# Fitting a minibinder to a putative hydrogenase regulator

A methionine, flexible and nonpolar, sits between an arginine and a glycine on a strand of our target, a putative iron-only hydrogenase system regulator from Bacillota. A 65-residue minibinder is modelled against this strand and its neighbours. Every structure and outcome here comes from computation, not from an assay.

Target sequence: MENKIAILSIVVNQKTAENIDQLNSLLHDYQDMIVGRMGIPYRERKVSLIAVIVDGLEDDINSLSGKLGMVPNVTVKTSYANTKDDR

Starting binder: MSPIERLLAKAFIALVMDFLGITEEEVYDFLKKLKEKDEEFDVWFPNGKKPPSIYDLIIKYKESQ

The two are predicted to dock like this:
């Protein structure tokens, strides 16, 4: 199995200390495959919008995505990058 | 602009457009206001220089199109 590049599009709804701590703990646990990330607040709805680029085995990417989706009030969309389109 | 930077910028614009239901031009305006208020919070890249801000990365992407 080869490494894949994917985008994790994360929405943190109703931010709390607990869901932020869980999110950060998961990102730390998988930090070896994270190659870039950025996020902004959207205060009108009390959310954060976060994009994370990962480079790792598909099973590991799916595991992170699944665990992030289990965090209360966090939604995650995983999009696998096709390297031909990144030019 | 590296392939990873391009991918991150493209993905982030899409995320904001989808969540807010706004056009790409409106995303640029929104991010400019966030930078002006110093409210961006997390730009990180391993093994390289960090961009000055999220807005700056997004504008670099826009200009590369």
């Amino acid at each position: 199995m080869e490494n894949k590049i994917a985008i994790l599009s994360i929405v943190v709804n109703q931010k709390t200390a607990e869901n932020i701590d869980q999110l950060n703990s998961l990102l730390h646990d998988y930090q070896d495959m994270i190659v870039g990330r950025m996020g902004i607040p959207y205060r009108e709805r009390k959310v954060s919008l976060i994009a994370v680029i990962v480079d790792g085995l598909e099973d590991d990417i799916n595991s992170l995505s699944g665990k992030l989706g289990m965090v209360p009030n966090v939604t995650v969309k995983t999009s696998y990058a096709n390297t031909k389109d990144d030019r | 602009m590296s392939p990873i930077e391009r991918l991150l910028a493209k993905a982030f614009i899409a995320l904001v457009m989808d969540f807010l239901g706004i056009t790409e031009e409106e995303v640029y305006d929104f991010l400019k206001k966030l930078k002006e208020k110093d409210e961006e919070f997390d730009v990180w890249f391993p093994n390289g220089k960090k961009p000055p801000s999220i807005y700056d990365l997004i504008i670099k992407y826009k200009e590369s199109q």

Each step edits the working design, the best binder so far. Residues belong to the binder unless marked as the target's.

## Step 1: p.Asp18Tyr + p.Ile58Thr

Does binding go down after these edits? Yes, it is predicted to fall.

Asp18 only grazes target Lys77, and Ile58 target Met38. Neither replacement holds a steady contact, and Phe19 loses target Arg45. These small changes do not clearly explain the decline.

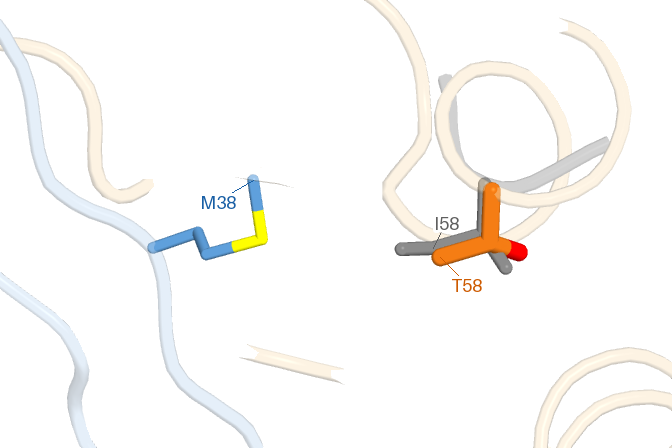
p.Ile58Thr beside target Met38, with the old side chain gray, the new one orange and target residues blue. These views use one predicted model apiece and draw its polar contacts as dashes; some don't hold up in repeat predictions, and the text doesn't count them.

## Step 2: p.Ile4Gly + p.Phe12Ser + p.Glu40Ala

Is this variant a stronger or weaker binder than the working design? Weaker, by prediction.

In helix 1, Phe12 covers target Met38, Gly39, Ile40 and Ala51, while small, polar serine reaches only the methionine. Gly4 nearly loses target Val35, and Ala40 merely brushes target Pro41. Lost nonpolar packing is the likely cost.

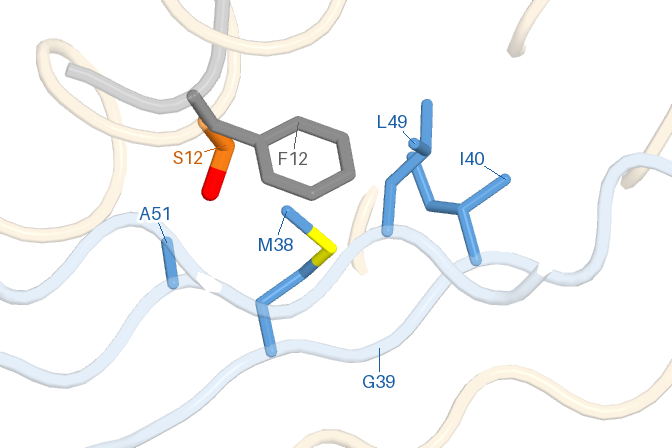
p.Phe12Ser with target Met38, Gly39, Ile40, Leu49 and Ala51.

## Step 3: p.Leu34Arg + p.Asp42Glu + p.Ile54Leu

Is this an improvement or a regression? A predicted improvement, and it becomes the working design.

In helix 2, Arg34 trades leucine's contact with target Ile40 for a hydrogen bond to the target Pro41 backbone and a salt bridge with target Glu44. In helix 3, Leu54 extends coverage from target Met38 to target Gly39 and Ile40. Either could help, while Glu42 preserves aspartate's interactions.

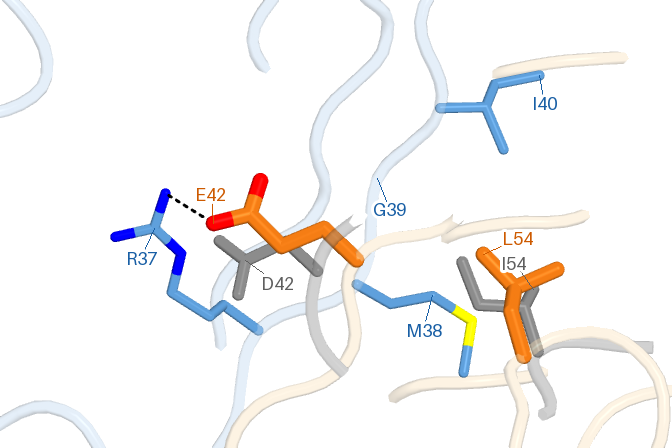
p.Asp42Glu + p.Ile54Leu with target Arg37 through Ile40.

## Step 4: p.Ile4Ser + p.Leu8Lys

Are these edits worth making? Probably not; binding is predicted to fall sharply.

Leu8 ordinarily nestles among target Gly36, Arg37, Met38, Ala51 and Ile53, while Ile4 meets target Val35. The variant cannot be placed reliably, but burying lysine's charge in that largely nonpolar patch is plausibly costly.

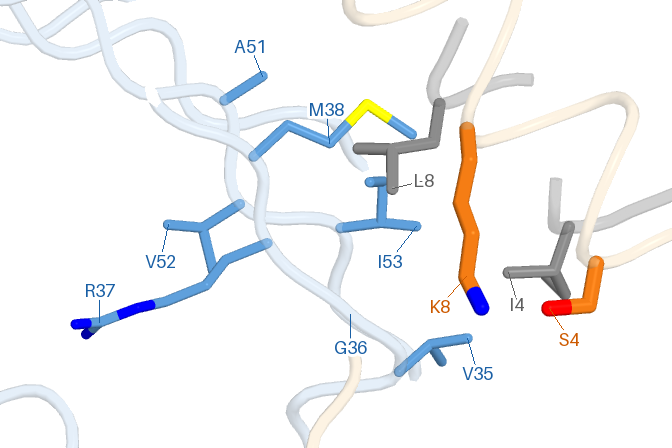
p.Ile4Ser + p.Leu8Lys with target Val35 through Met38 and Ala51 through Ile53.

## Step 5: p.Ala11Trp + p.Arg34Phe + p.Pro46Val

Up, down or flat: where does binding go? Down, in the prediction.

Trp11 adds target Ser79, and Val46 gains a backbone hydrogen bond with target Val35. However, Phe34 replaces arginine's polar links with packing against target Ile40 and Tyr42, and Glu42 loses its bonds to target Arg37 and Gly39. The polar losses may outweigh the gains.

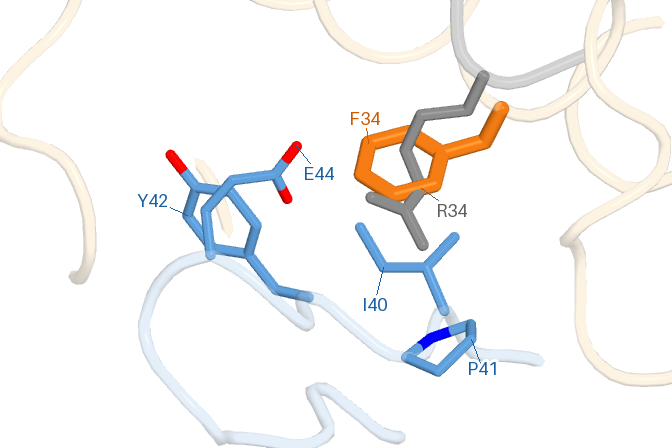
p.Arg34Phe with target Ile40, Pro41, Tyr42 and Glu44.

## Step 6: p.Ile4Val + p.Phe41Ser + p.Glu42Asp + p.Lys49Ser

Does binding drop here? No, it is predicted to rise greatly, and this becomes the working design.

Val4 keeps target Val35. The restored Asp42 keeps the salt bridge to target Arg37 and the backbone hydrogen bond to target Gly39. In the loops, Ser41 largely releases target Ile40, Glu40 settles against target Pro41, and position 49 stays off the interface. The contacts do not explain so large a gain.

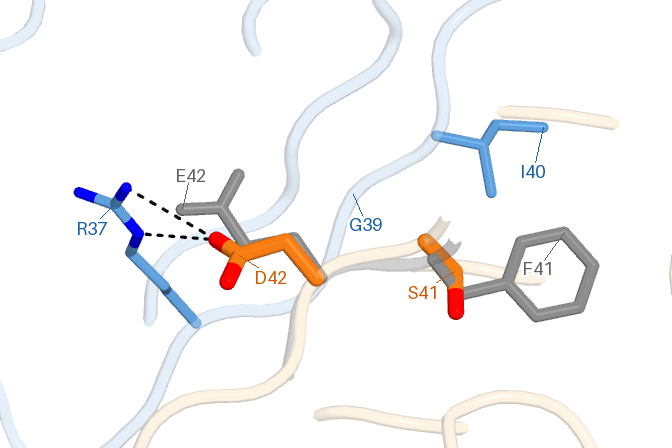
p.Phe41Ser + p.Glu42Asp with target Arg37, Gly39 and Ile40.

## Step 7: p.Leu8Ala + p.Leu54His

Does this pair make a stronger or weaker binder? Much weaker, as modelled.

Ala8 retains only target Ile53 from leucine's broad patch, probably leaving a cavity. His54 keeps target Met38 and exchanges target Gly39 for target Ile40, putting a polar ring against nonpolar side chains.

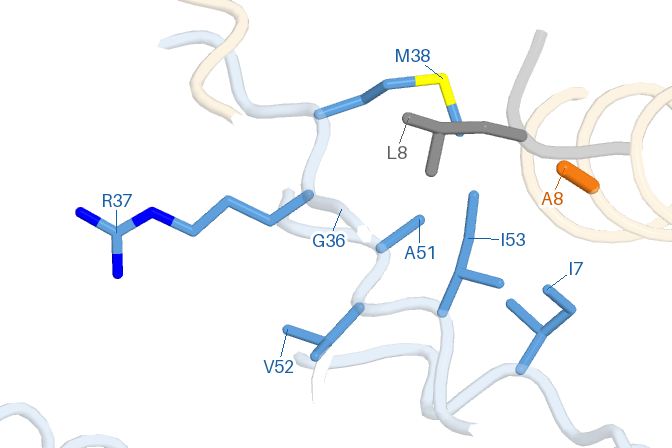
p.Leu8Ala with target Ile7, Gly36 through Met38 and Ala51 through Ile53.

## Step 8: p.Leu15Val + p.Leu20Lys + p.Arg34Lys

For binding, is this progress or regression? A large predicted regression.

The shorter Val15 meets target Ser9 instead of target Leu49 and Ile50. Lys20 adds a hydrogen bond to target Tyr42, and Lys34 keeps the one to target Pro41, so lost packing at position 15 is a reasonable suspect.

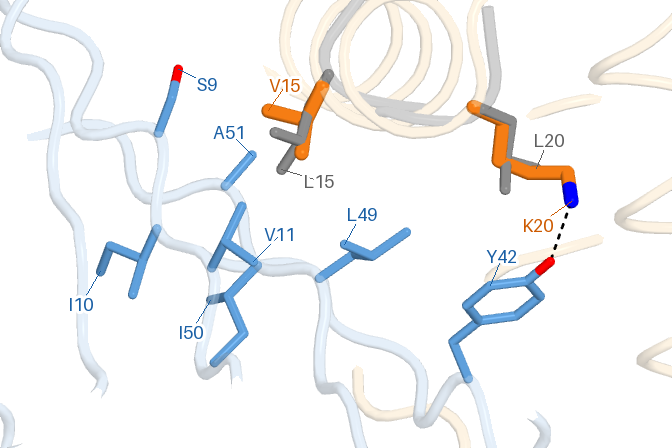
p.Leu15Val + p.Leu20Lys with target Ser9, Tyr42, Leu49 and Ile50.

## Step 9: p.Ala11Arg + p.Asp42Lys + p.Leu54Met + p.Ile58Leu

Is this set worth adopting? Probably not; a steep loss of binding is expected.

Lys42 gives up aspartate's bonds to target Arg37 and Gly39 and brings positive charge near that arginine. This may outweigh Arg11's new hydrogen bond to target Ser79 and the packing of Met54 and Leu58 against target Met38.

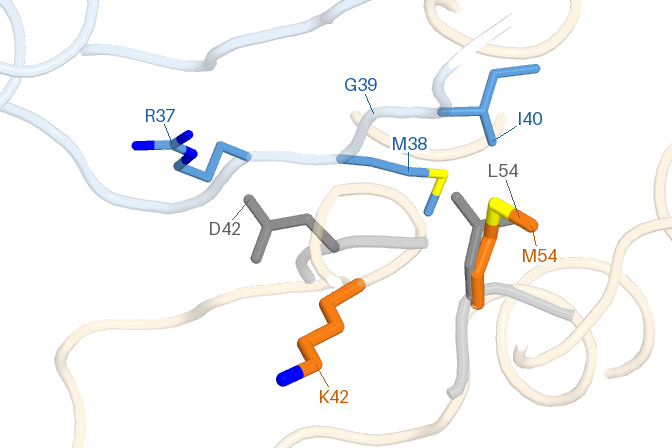
p.Asp42Lys + p.Leu54Met with target Arg37 through Ile40.

## Step 10: p.Leu15Met + p.Arg34Tyr + p.Glu40Asn

Is binding up, down or flat? Far down, as computed.

Met15 adds target Ser9 and Ala51, and Tyr34 keeps the hydrogen bond to target Pro41. Asn40 loosens its hold on that proline, and the unedited Asp42 loses its salt bridge to target Arg37. Broader packing apparently does not compensate.

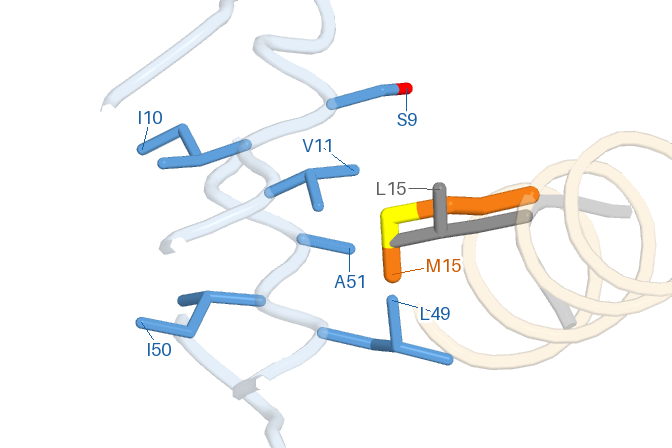
p.Leu15Met with target Ser9 through Val11 and Leu49 through Ala51.

## Step 11: p.Phe30Gln + p.Ser41Pro

Does binding fall with this pair? Yes, a large fall is predicted.

Phe30 in helix 2 rests against target Ile40 and Tyr42, whereas polar glutamine only skims the tyrosine. The new proline reaches target Ile40, but its rigidity may disturb neighbouring Asp42, which loses its salt bridge.

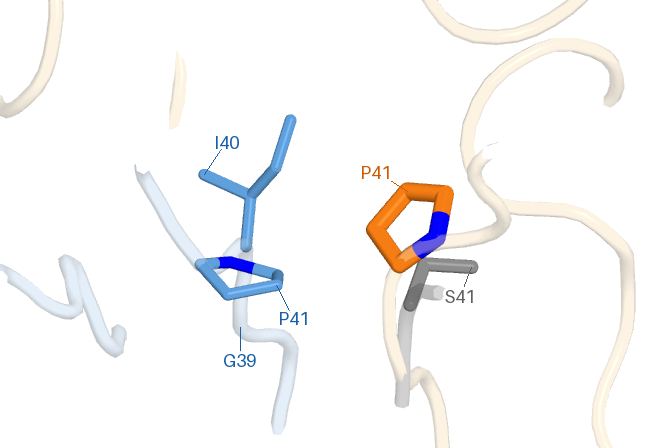
p.Ser41Pro with target Gly39, Ile40 and Pro41.

## Step 12: p.Leu7Phe + p.Leu8Glu + p.Phe19Tyr

Stronger or weaker than the working design? Far weaker, the prediction says.

Glu8 hydrogen-bonds to the target Met38 backbone but loses target Gly36 and Ala51, and that bond probably cannot repay burying a charge. Phe7 trades target Ile53 for target Ala81, while Tyr19 adds target Arg45.

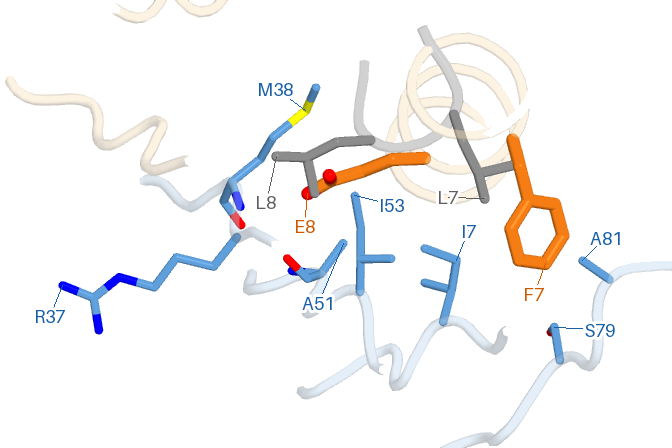
p.Leu7Phe + p.Leu8Glu with target Ile7, Met38, Ala51, Ile53 and Ala81.

## Step 13: p.Leu8Ile + p.Arg34Thr + p.Glu40Leu + p.Ile58Met

Does binding improve or regress? It is predicted to regress severely.

No dependable arrangement emerges, so contacts cannot be compared. Isoleucine branches closer to the backbone and may fit Leu8's niche poorly, while threonine may be too short to reach target Pro41 as Arg34 does.

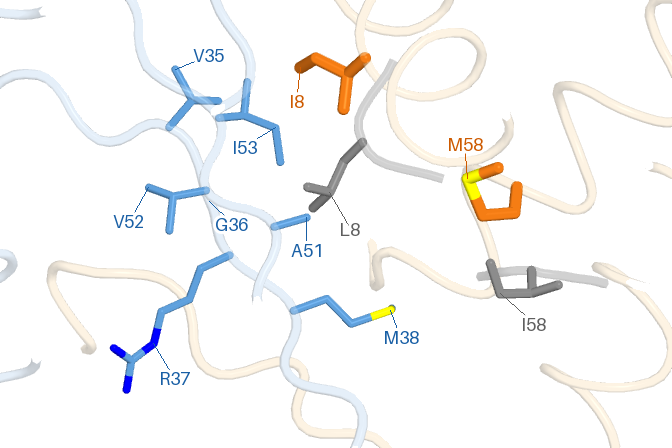
p.Leu8Ile + p.Ile58Met with target Val35 through Met38 and Ala51 through Ile53.

## Step 14: p.Arg34Met + p.Trp44Glu

Would these edits pay off? Probably not; predicted binding drops heavily.

On the binder's strand, Trp44 lies against target Ile34 and Arg37 and pairs with the arginine's backbone. Glu44 offers a salt bridge to that arginine instead, but Asp42 loses its own bridge and backbone bond, suggesting disrupted strand pairing. Met34 also forfeits the hydrogen bond to target Pro41.

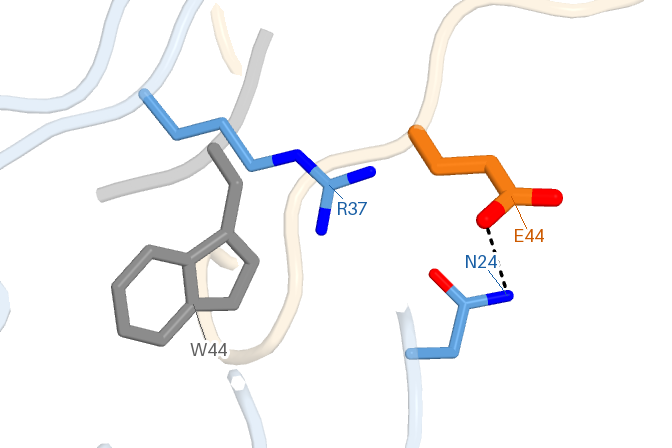
p.Trp44Glu with target Asn24 and Arg37, the old binder overlaid on the new pose.

## Step 15: p.Leu7Trp + p.Arg34Gln + p.Leu54Val

Does binding rise, fall or hold? It falls a long way in the model.

The binder shifts on the target. Trp7 leaves target Ile53 for target Ala81 and Asp86, Val54 moves toward target Gly36 and Ile53, and Gln34 touches target Pro41 without hydrogen bonding. Tryptophan's bulk may contribute to the displacement.

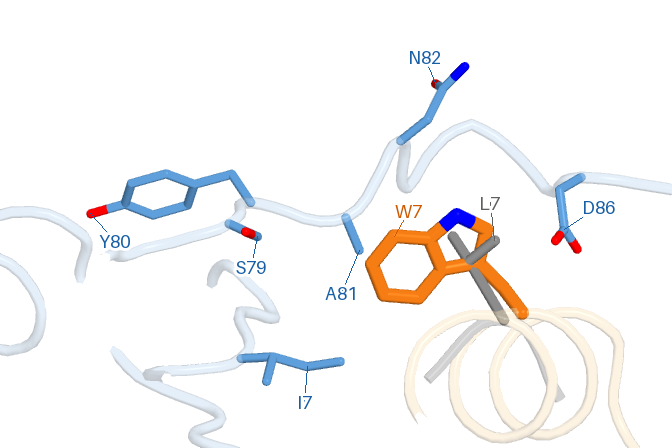
p.Leu7Trp with target Ile7, Ala81 and Asp86, the old binder overlaid on the new pose.

## Step 16: p.Glu40Arg + p.Asp42Asn + p.Trp44Phe + p.Phe45Ile

Do these edits lower binding? Yes, greatly, by prediction.

The strand's backbone bonds survive, but neutral Asn42 cannot form the salt bridge. Phe44 misses target Ile34, Arg40 leaves target Pro41, and Ile45 only brushes target Gly36. Backbone pairing alone seems insufficient.

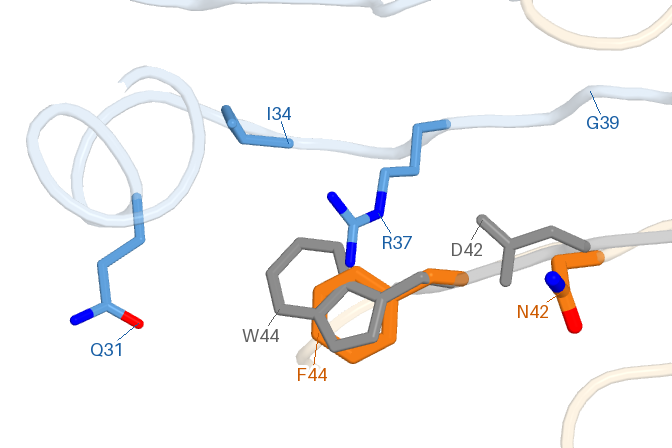
p.Asp42Asn + p.Trp44Phe with target Gln31, Ile34, Arg37 and Gly39.

## Step 17: p.Phe30Leu + p.Ser53Pro

Is this binder stronger or weaker? Stronger, as predicted, and it becomes the working design.

Leu30 releases target Ile40 but, unlike the earlier glutamine, stays packed against target Tyr42. Position 53 has no steady target contact before or after. Proline might stiffen the loop leading into helix 3, but the contacts leave the gain unexplained.

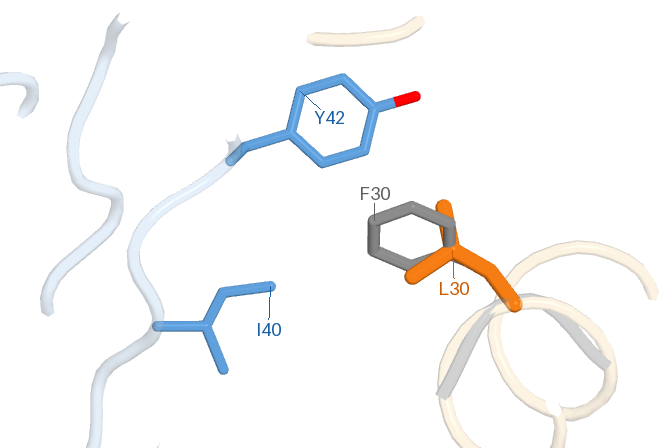
p.Phe30Leu with target Ile40 and Tyr42.

## Step 18: p.Val4Leu + p.Leu7Ala + p.Leu8Ala + p.Ala9Glu

Is this combination worthwhile? Probably not; binding is expected to plunge.

The variant has no trustworthy placement. Trimming Leu7 and Leu8 presumably strips nonpolar cover from target Ile7, Met38 and Ile53, though the larger Leu4 and charged Glu9 may also contribute.

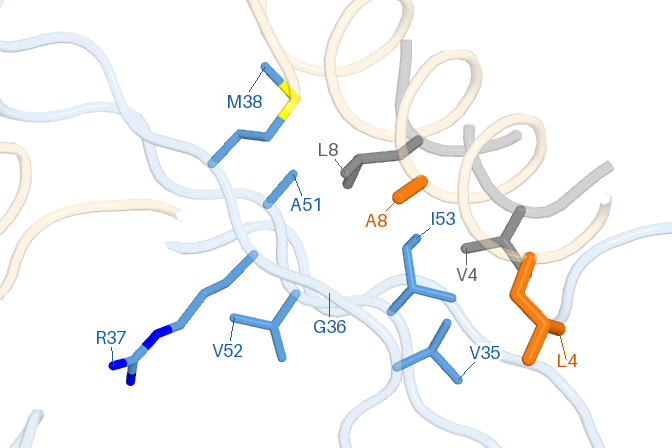
p.Val4Leu + p.Leu8Ala with target Val35 through Met38 and Ala51 through Ile53.

## Step 19: p.Phe19Tyr + p.Leu20Val + p.Glu40Lys + p.Asp42Gly

Up, down or flat after these edits? Predicted binding is far down.

Tyr19 and Val20 keep their predecessors' partners. Lys40 loses glutamate's salt bridge with target Arg43, and Gly42 loses aspartate's with target Arg37. Removing acids beside these arginines is the likeliest explanation.

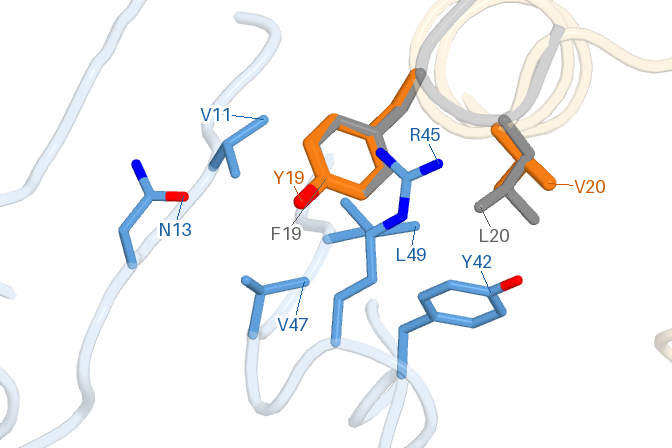
p.Phe19Tyr + p.Leu20Val with target Val11, Tyr42, Arg45, Val47 and Leu49.

## What this target wants from a binder

The best design comes from step 17 and is predicted to bind far better than the start. It carries p.Ile4Val + p.Phe30Leu + p.Leu34Arg + p.Phe41Ser + p.Lys49Ser + p.Ser53Pro + p.Ile54Leu.

Final binder: MSPVERLLAKAFIALVMDFLGITEEEVYDLLKKRKEKDEESDVWFPNGSKPPPLYDLIIKYKESQ

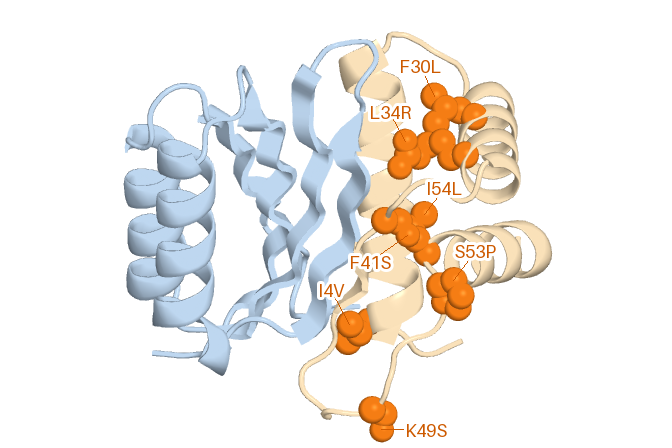
The final complex, with the target pale blue, the binder pale orange and side chains that differ from the start as orange spheres.

Every step combines edits, so preferences at single positions are inferences. The predictions favor a nonpolar face on helix 1: Leu7 against target Ile7 and Ile53, Leu8 and Phe12 around target Met38 and Ala51, and Leu15 and Phe19 by target Leu49. Leu54 and Leu57 further enclose target Met38, while Leu20 and Leu30 meet target Tyr42.

They also favor a short strand paired with the target's backbone, with an acid at position 42 for target Arg37 and tryptophan at 44 reaching target Ile34. Nearby, Arg34 bonds to the target Pro41 backbone, and Glu40 complements target Arg43.

The predictions disfavor designs that shrink, charge or reshape Leu8, cut back Phe12 or Leu15, replace Arg34 or Trp44, or break position 42's salt bridge, even when new contacts appear elsewhere.